Mutating a minibinder against a Sphingomonas head-tail connector protein

Target sequence: MAELVTIEQARMQLKVDPGPLDSLIRQYLEAATRMVELETGRTVEPGTAEFGDKDRPVAAQAVMMLVRAWYDRPDGIAPNTAASELPFAVSFLLWPLKRLTV

Starting binder, 77 residues: SPEEREIAAQRKIVDAMASAAKHWEALEPGEVSPAKRQEIADKLSERRARLLAKFPGDPEVEDMAETYDELIEIVTQ

Modelled complex:
Amino acid sequence: MAELVTIEQARMQLKVDPGPLDSLIRQYLEAATRMVELETGRTVEPGTAEFGDKDRPVAAQAVMMLVRAWYDRPDGIAPNTAASELPFAVSFLLWPLKRLTV
Amino acid sequence: SPEEREIAAQRKIVDAMASAAKHWEALEPGEVSPAKRQEIADKLSERRARLLAKFPGDPEVEDMAETYDELIEIVTQ
């Protein structure tokens, strides 16, 4: 499967049934996947195989961290310190997956 | 409690970063510049210190601090 995280996987982790929130969750998945692509310089496309079996779980975790954060806090206001760690944690996860090390 | 919830959320963040440890270990030293490695290590140290200062004596936070130390070693190799 080309997707890093399927809608079914996202629903399972968010504990959400299929229904009216699907379009929002898909929007978050698309945005998070695009951020992973931009950060790593790799693409999530059928037939490219740029995220192999070892890398996909880490990339998928980054996607779900972003989706979870947006789902829990759609206004982006985060009064606790854990939410402020998220941008660094995602970057830390993705740094070893970057395409270029010139 | 609010403290327990924040600590649990921090644990999830720390565990996520630890899951990348083997990928970091597998990098050749030149794949990430020494300056970038030090920048990342400094940010890990800052986060470690903030947690310890905010929750002094908490055993879960002390365990997370040990994980931060391991990540700092891995990044600076």
């Amino acid at each position: 499967m080309a997707e890093l995280v399927t809608i079914e996987q996202a629903r399972m982790q968010l504990k959400v049934d299929p229904g009216p929130l699907d379009s929002l969750i898909r929007q978050y998945l698309e945005a998070a996947t695009r951020m992973v692509e931009l950060e790593t310089g790799r693409t999530v496309e059928p037939g490219t195989a740029e995220f192999g079996d070892k890398d996909r779980p880490v990339a998928a975790q980054a996607v779900m961290m972003l989706v979870r954060a947006w789902y829990d806090r759609p206004d982006g206001i985060a009064p606790n310190t854990a939410a402020s760690e998220l941008p660094f944690a995602v970057s830390f996860l993705l740094w070893p997956l970057k395409r270029l090390t010139v | 409690s609010p403290e327990e919830r924040e600590i649990a959320a921090q644990r999830k963040i720390v565990d996520a970063m630890a899951s990348a440890a083997k990928h970091w270990e597998a990098l050749e030293p030149g794949e990430v510049s020494p300056a970038k490695r030090q920048e990342i290590a400094d940010k890990l140290s800052e986060r470690r210190a903030r947690l310890l200062a905010k929750f002094p004596g908490d055993p879960e936070v002390e365990d997370m601090a040990e994980t931060y130390d391991e990540l700092i070693e891995i990044v600076t190799q």

The site on the head-tail connector protein was largely helical. It offered a nonpolar stretch made of Phe88, Ala89, Phe92, Leu93, Trp95 and Pro96, together with Lys54, Val58, Gln61 and Met65. The binder faced it mainly with the first two of its three helices.

All structures and effects here were computed rather than measured, by comparing how a predictive model rated each interface. Every step mutated the template, meaning the best design up to that point.

The first step put glutamate in place of the binder's Arg50 and phenylalanine in place of Leu71. The variant underperformed in silico. Phe71 still lay against the target's Phe92, but the charge reversal removed a salt bridge to target Glu85, and binder Met17 lost touch with target Phe88. Either mutation could have been responsible.

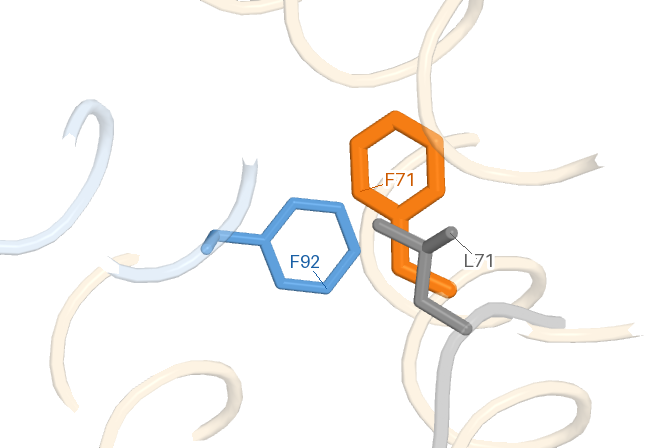
Phenylalanine in place of Leu71 near target Phe92, with the old side chain gray, the new one orange and target residues blue. These views use one predicted model apiece and draw its polar contacts as dashes; the text counts only contacts that most of the models share.

Glutamine in place of Ala16, on the binder's first helix, left the prediction essentially unchanged. The longer polar side chain met the same target residues as alanine, Gln61 and Met65, and the template was retained.

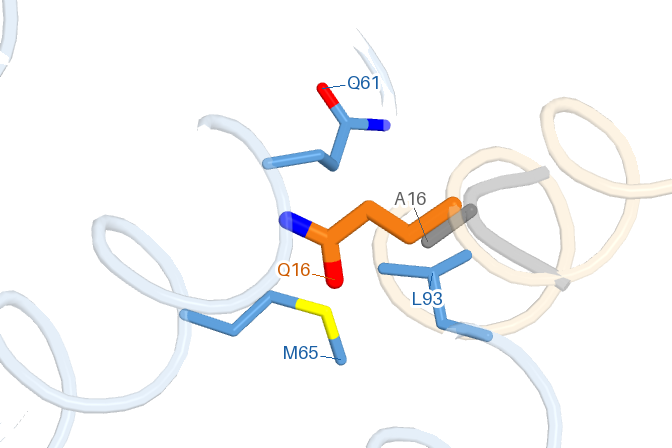
Glutamine in place of Ala16, with target Gln61, Met65 and Leu93.

Histidine in place of the binder's Lys54, with methionine in place of Leu71, gave a poorer predicted binder. His54 reached the target's Asn80 and Met71 stayed on its Phe92. However, binder His23 lost its hydrogen bond to target Asp55, a possible cost some way from both mutations.

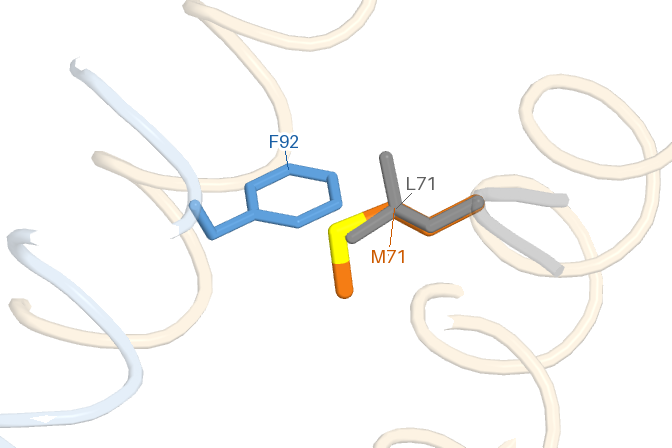
Methionine in place of Leu71, beside target Phe92.

Next came alanine in place of Leu71 alone, which underperformed in silico. The methyl group fell short of the target's Phe92, and binder His23 lost its hydrogen bonds to target Asp55 and the Lys54 backbone. Leucine probably helped cover the aromatic ring and steady this arrangement.

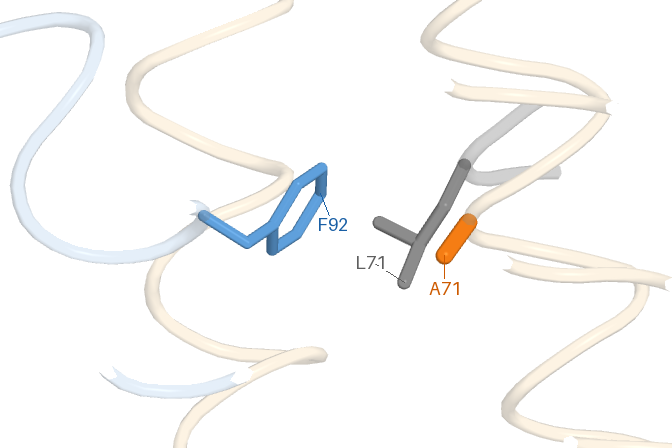
Alanine in place of Leu71, beside target Phe92.

Phenylalanine in place of Trp24, paired with glutamate in place of Arg50, made a far poorer predicted binder, which the model could not place reliably. Trp24 had lain against the target's Phe92, Trp95 and Pro96 while hydrogen bonding to the Phe92 backbone. Phenylalanine lacks that ring NH donor. Since Glu50 had appeared in a milder setback earlier, suspicion fell on losing tryptophan, though this was not isolated.

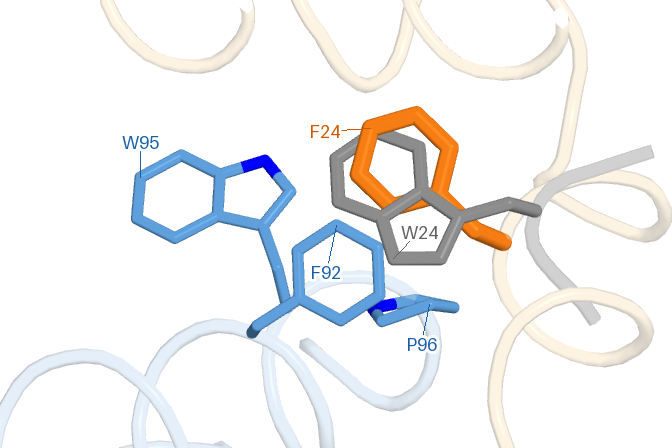
Phenylalanine in place of Trp24, laid onto the earlier pose, with target Phe92, Trp95 and Pro96.

With leucine in place of Ala16, the design underperformed in silico. Leucine added the target's Ala89 and Leu93 to its neighbors, yet binder His23 again lost its hydrogen bonds. Glutamine had been tolerated, so branched, nonpolar bulk seemed a likelier problem than length.

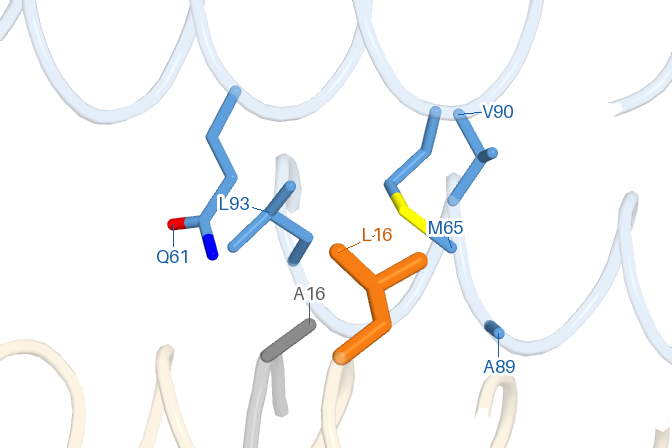
Leucine in place of Ala16, with target Gln61, Met65, Ala89 and Leu93.

Isoleucine in place of Lys36 and valine in place of Arg47, both on the second helix, performed about as well as the template in silico and were not kept. Ile36 maintained contact with the target's Trp95. Val47 gave up target Phe88 and a salt bridge to Glu85, suggesting that this ion pair was dispensable here.

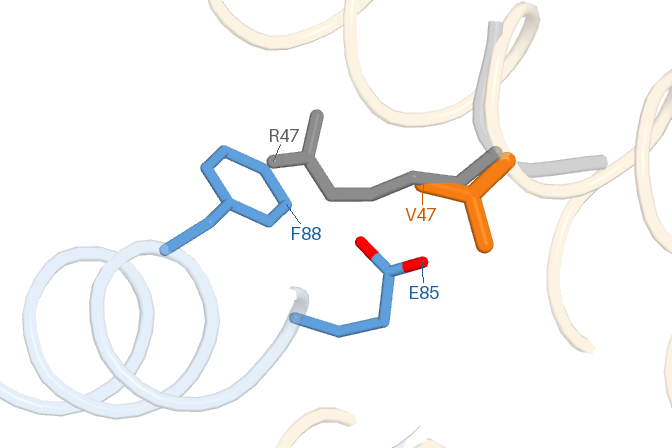
Valine in place of Arg47, with target Glu85 and Phe88.

Asparagine in place of Ser19, together with arginine in place of Lys36, outperformed the template in silico, and both were carried forward. Asn19 only grazed the target's Gln61. Arg36 rested on target Trp95 as lysine had, but added hydrogen bonding with it, including to its backbone. The binder shifted: its His23 now hydrogen bonded to target Gln61 and touched Leu93, while its Val32 met target Pro96. Arginine looked the likelier contributor, although the mutations came together.

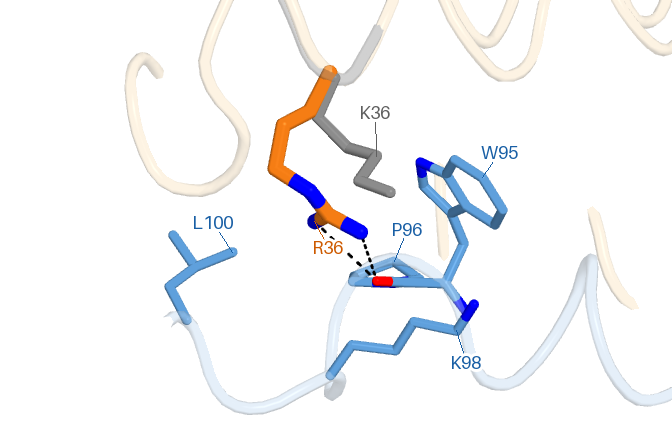
Arginine in place of Lys36, the old binder laid onto the new pose, with target Trp95, Pro96 and Lys98.

A variant with arginine in place of Lys22 and aspartate in place of Glu39 underperformed badly in silico. Neither side chain at position 22 engaged the target steadily. Glu39 had leaned on the target's Trp95, which the shorter aspartate did not reach. The binder moved, shedding the new His23 and Val32 contacts, so even charge-preserving swaps could be disruptive.

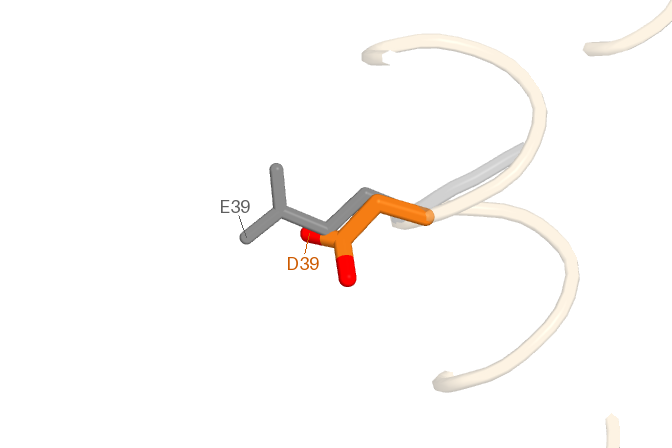
Aspartate in place of Glu39, the old binder laid onto the new pose, with no target residue close enough to draw.

Valine in place of His23 and leucine in place of Arg36 produced a much poorer predicted binder. Val23 touched the target's Pro96 instead of Val58, Leu93 and Gln61, and Leu36 merely rested on target Trp95. Neither side chain can hydrogen bond, which plausibly explained why the pose slipped.

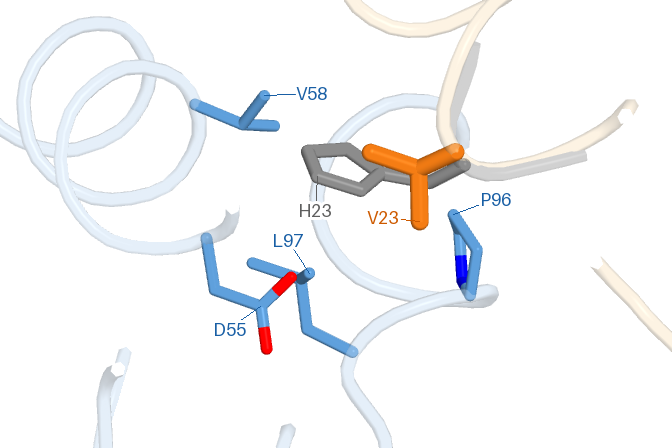
Valine in place of His23, the old binder laid onto the new pose, with target Asp55, Val58 and Pro96.

Valine in place of Ile40 underperformed by a wide margin in silico. Isoleucine had spanned the target's Phe88, Phe92 and Trp95, whereas valine, one carbon smaller, missed Phe88. Hydrogen bonds from the binder's His23 and Arg36 also disappeared, suggesting that a snug fit here supported the wider interface.

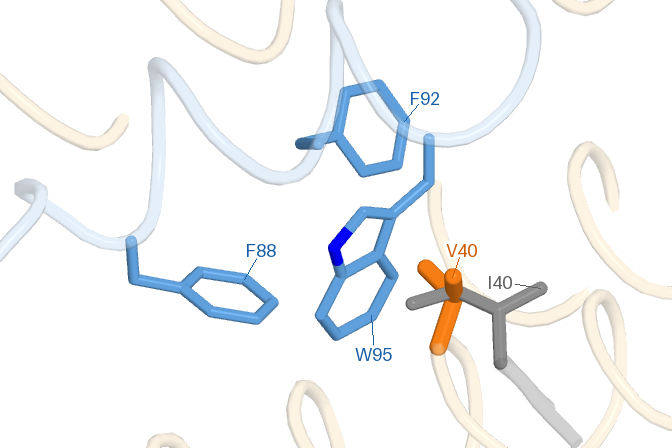
Valine in place of Ile40, with target Phe88, Phe92 and Trp95.

The following step placed methionine at Trp24 and isoleucine at Val32, giving a far poorer predicted binder. Met24 kept the target's Phe92 and Pro96 but lost Trp95 and the backbone hydrogen bond. Ile32 left target Pro96 as the pose changed. Flexible methionine was probably a weak substitute for a flat ring, though isoleucine may have shared the blame.

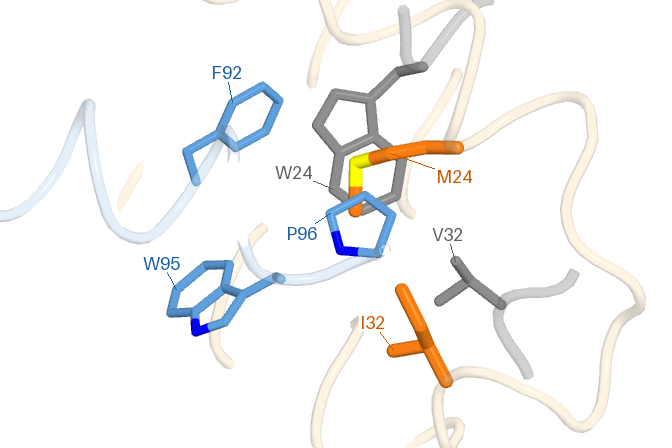
Methionine in place of Trp24 and isoleucine in place of Val32, with target Phe92, Trp95 and Pro96.

Glutamine in place of Arg36 strongly underperformed in silico. It still touched the target's Trp95, but without hydrogen bonding, and the binder slid toward its earlier contacts despite retaining Asn19. This single mutation showed that the template depended on arginine, presumably for its reach and hydrogen bond donors.

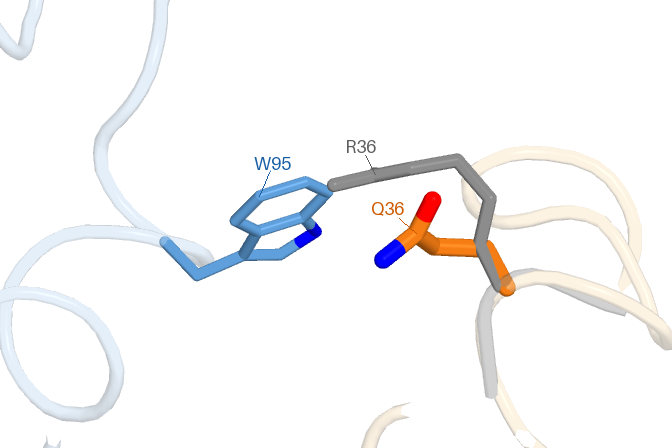
Glutamine in place of Arg36, the old binder laid onto the new pose, with target Trp95.

Lysine in place of Ile40, plus alanine in place of Val75, yielded a much poorer predicted binder with no dependable binding position. Both original residues had touched the target's Phe92. Burying a charge among aromatic rings while trimming another nonpolar contact was a likely cause.

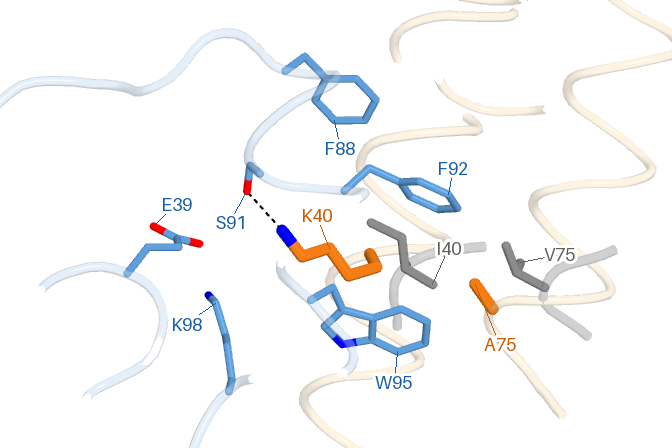
Lysine in place of Ile40 and alanine in place of Val75, with target Phe88, Phe92 and Trp95.

With tryptophan in place of both Met17 and Glu28, the design fell far below the template in silico, and its placement was uncertain. Met17 had fitted against the target's Phe88, Ala89 and Phe92, where a large rigid ring may have lacked room. Glu28, in a loop, had made no lasting target contact.

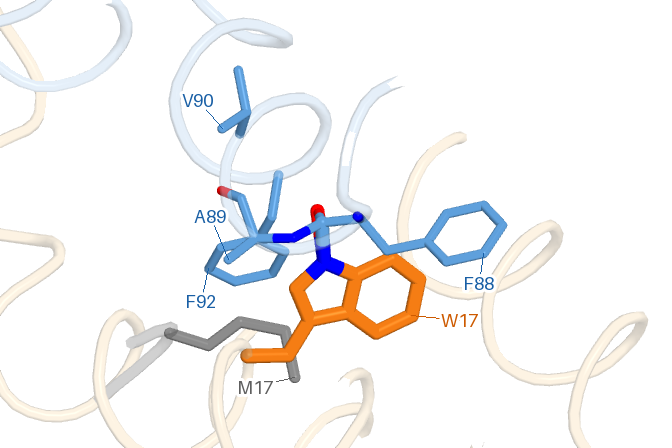
Tryptophan in place of Met17, with target Phe88, Ala89 and Phe92.

Glutamine in place of Ala16, now on the Asn19 and Arg36 background, outperformed the template in silico and was adopted. In the shifted pose, alanine hardly reached the target's Met65 and Ala89. Glutamine settled against both, and binder Asn19 gained a hydrogen bond to target Gln61. The once neutral mutation apparently now had a gap to fill.

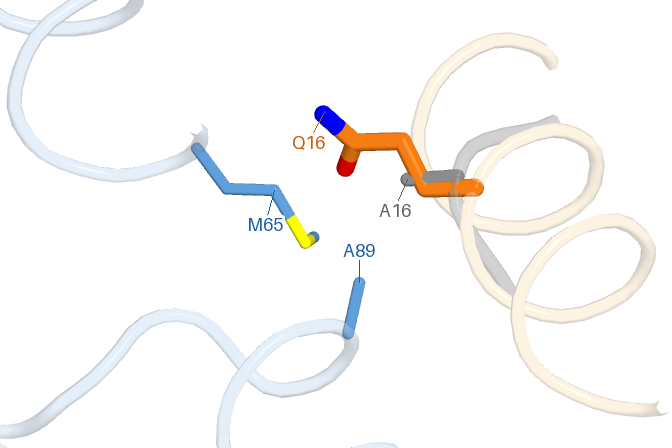
Glutamine in place of Ala16, with target Met65 and Ala89.

Threonine in place of Ile13, with isoleucine in place of Leu44, made a better predicted binder and became the template. Position 13 still only brushed the target's Ala89, and position 44 still lay on its Phe88 and Phe92. These unchanged contacts did not explain the gain.

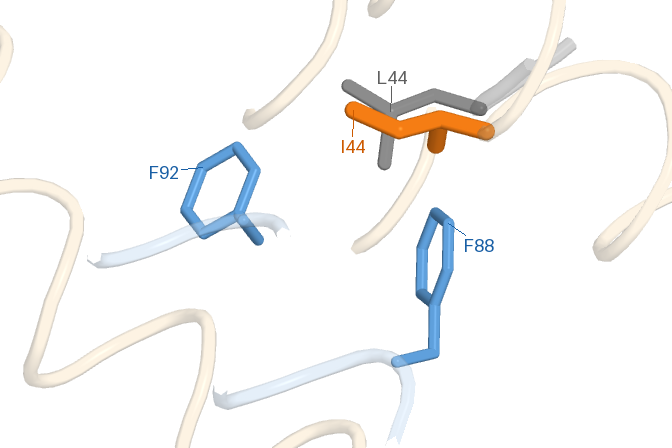
Isoleucine in place of Leu44, with target Phe88 and Phe92.

Threonine in place of His23 and leucine in place of Glu39 underperformed in silico. Leu39 preserved contact with the target's Trp95, but Thr23 kept only target Val58, losing Leu93 and the Gln61 hydrogen bond. Binder Asn19 also let go of Gln61. Threonine was perhaps too short, although leucine's share was unknown.

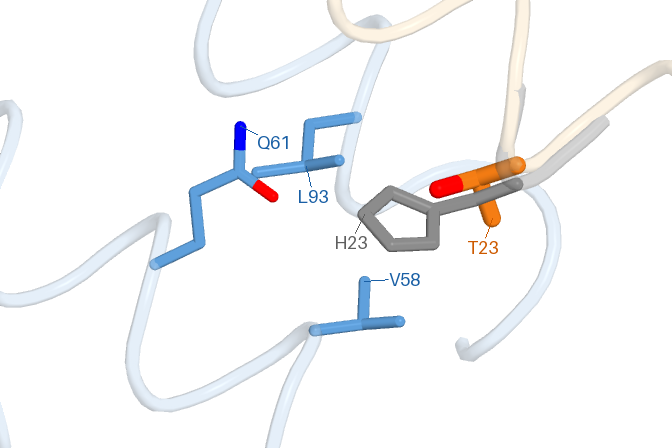
Threonine in place of His23, with target Val58, Gln61 and Leu93.

The best design overall carried Thr13, Gln16, Asn19, Arg36 and Ile44. It was a far better predicted binder than the starting design, with a confidently modelled interface.

Final sequence: SPEEREIAAQRKTVDQMANAAKHWEALEPGEVSPARRQEIADKISERRARLLAKFPGDPEVEDMAETYDELIEIVTQ

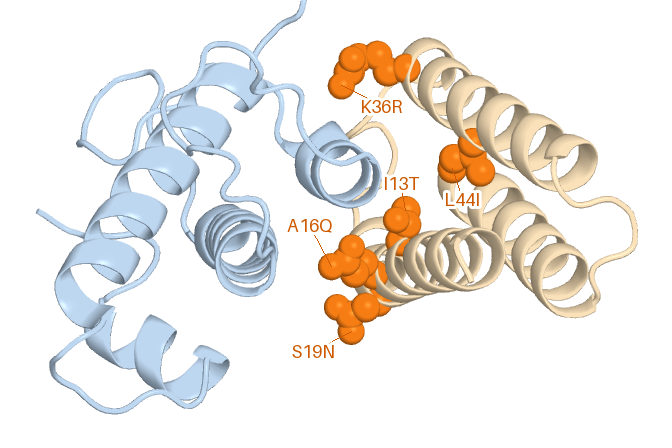
The final complex, with the target pale blue, the binder pale orange and side chains that differ from the start as orange spheres.

Against this target, the predictions favored close nonpolar coverage of Phe88, Phe92 and Trp95, supplied by the binder's Met17, Trp24, Ile40, Ile44 and Val75. Isoleucine's full size mattered at position 40. Polar groups secured the edges: Trp24 bonded to the target's Phe92 backbone, Arg36 to its Trp95, and His23 and Asn19 to its Gln61. With Asn19 and Arg36 present, glutamine at position 16 was preferred for reaching target Met65 and Ala89.

The predictions disfavored shrinking binder Ile40 or Leu71, putting leucine at position 16, and exchanging Arg36 for glutamine. Paired mutations also argued, less directly, against replacing Trp24 or His23, shortening Glu39, enlarging Met17 or introducing charge at position 40.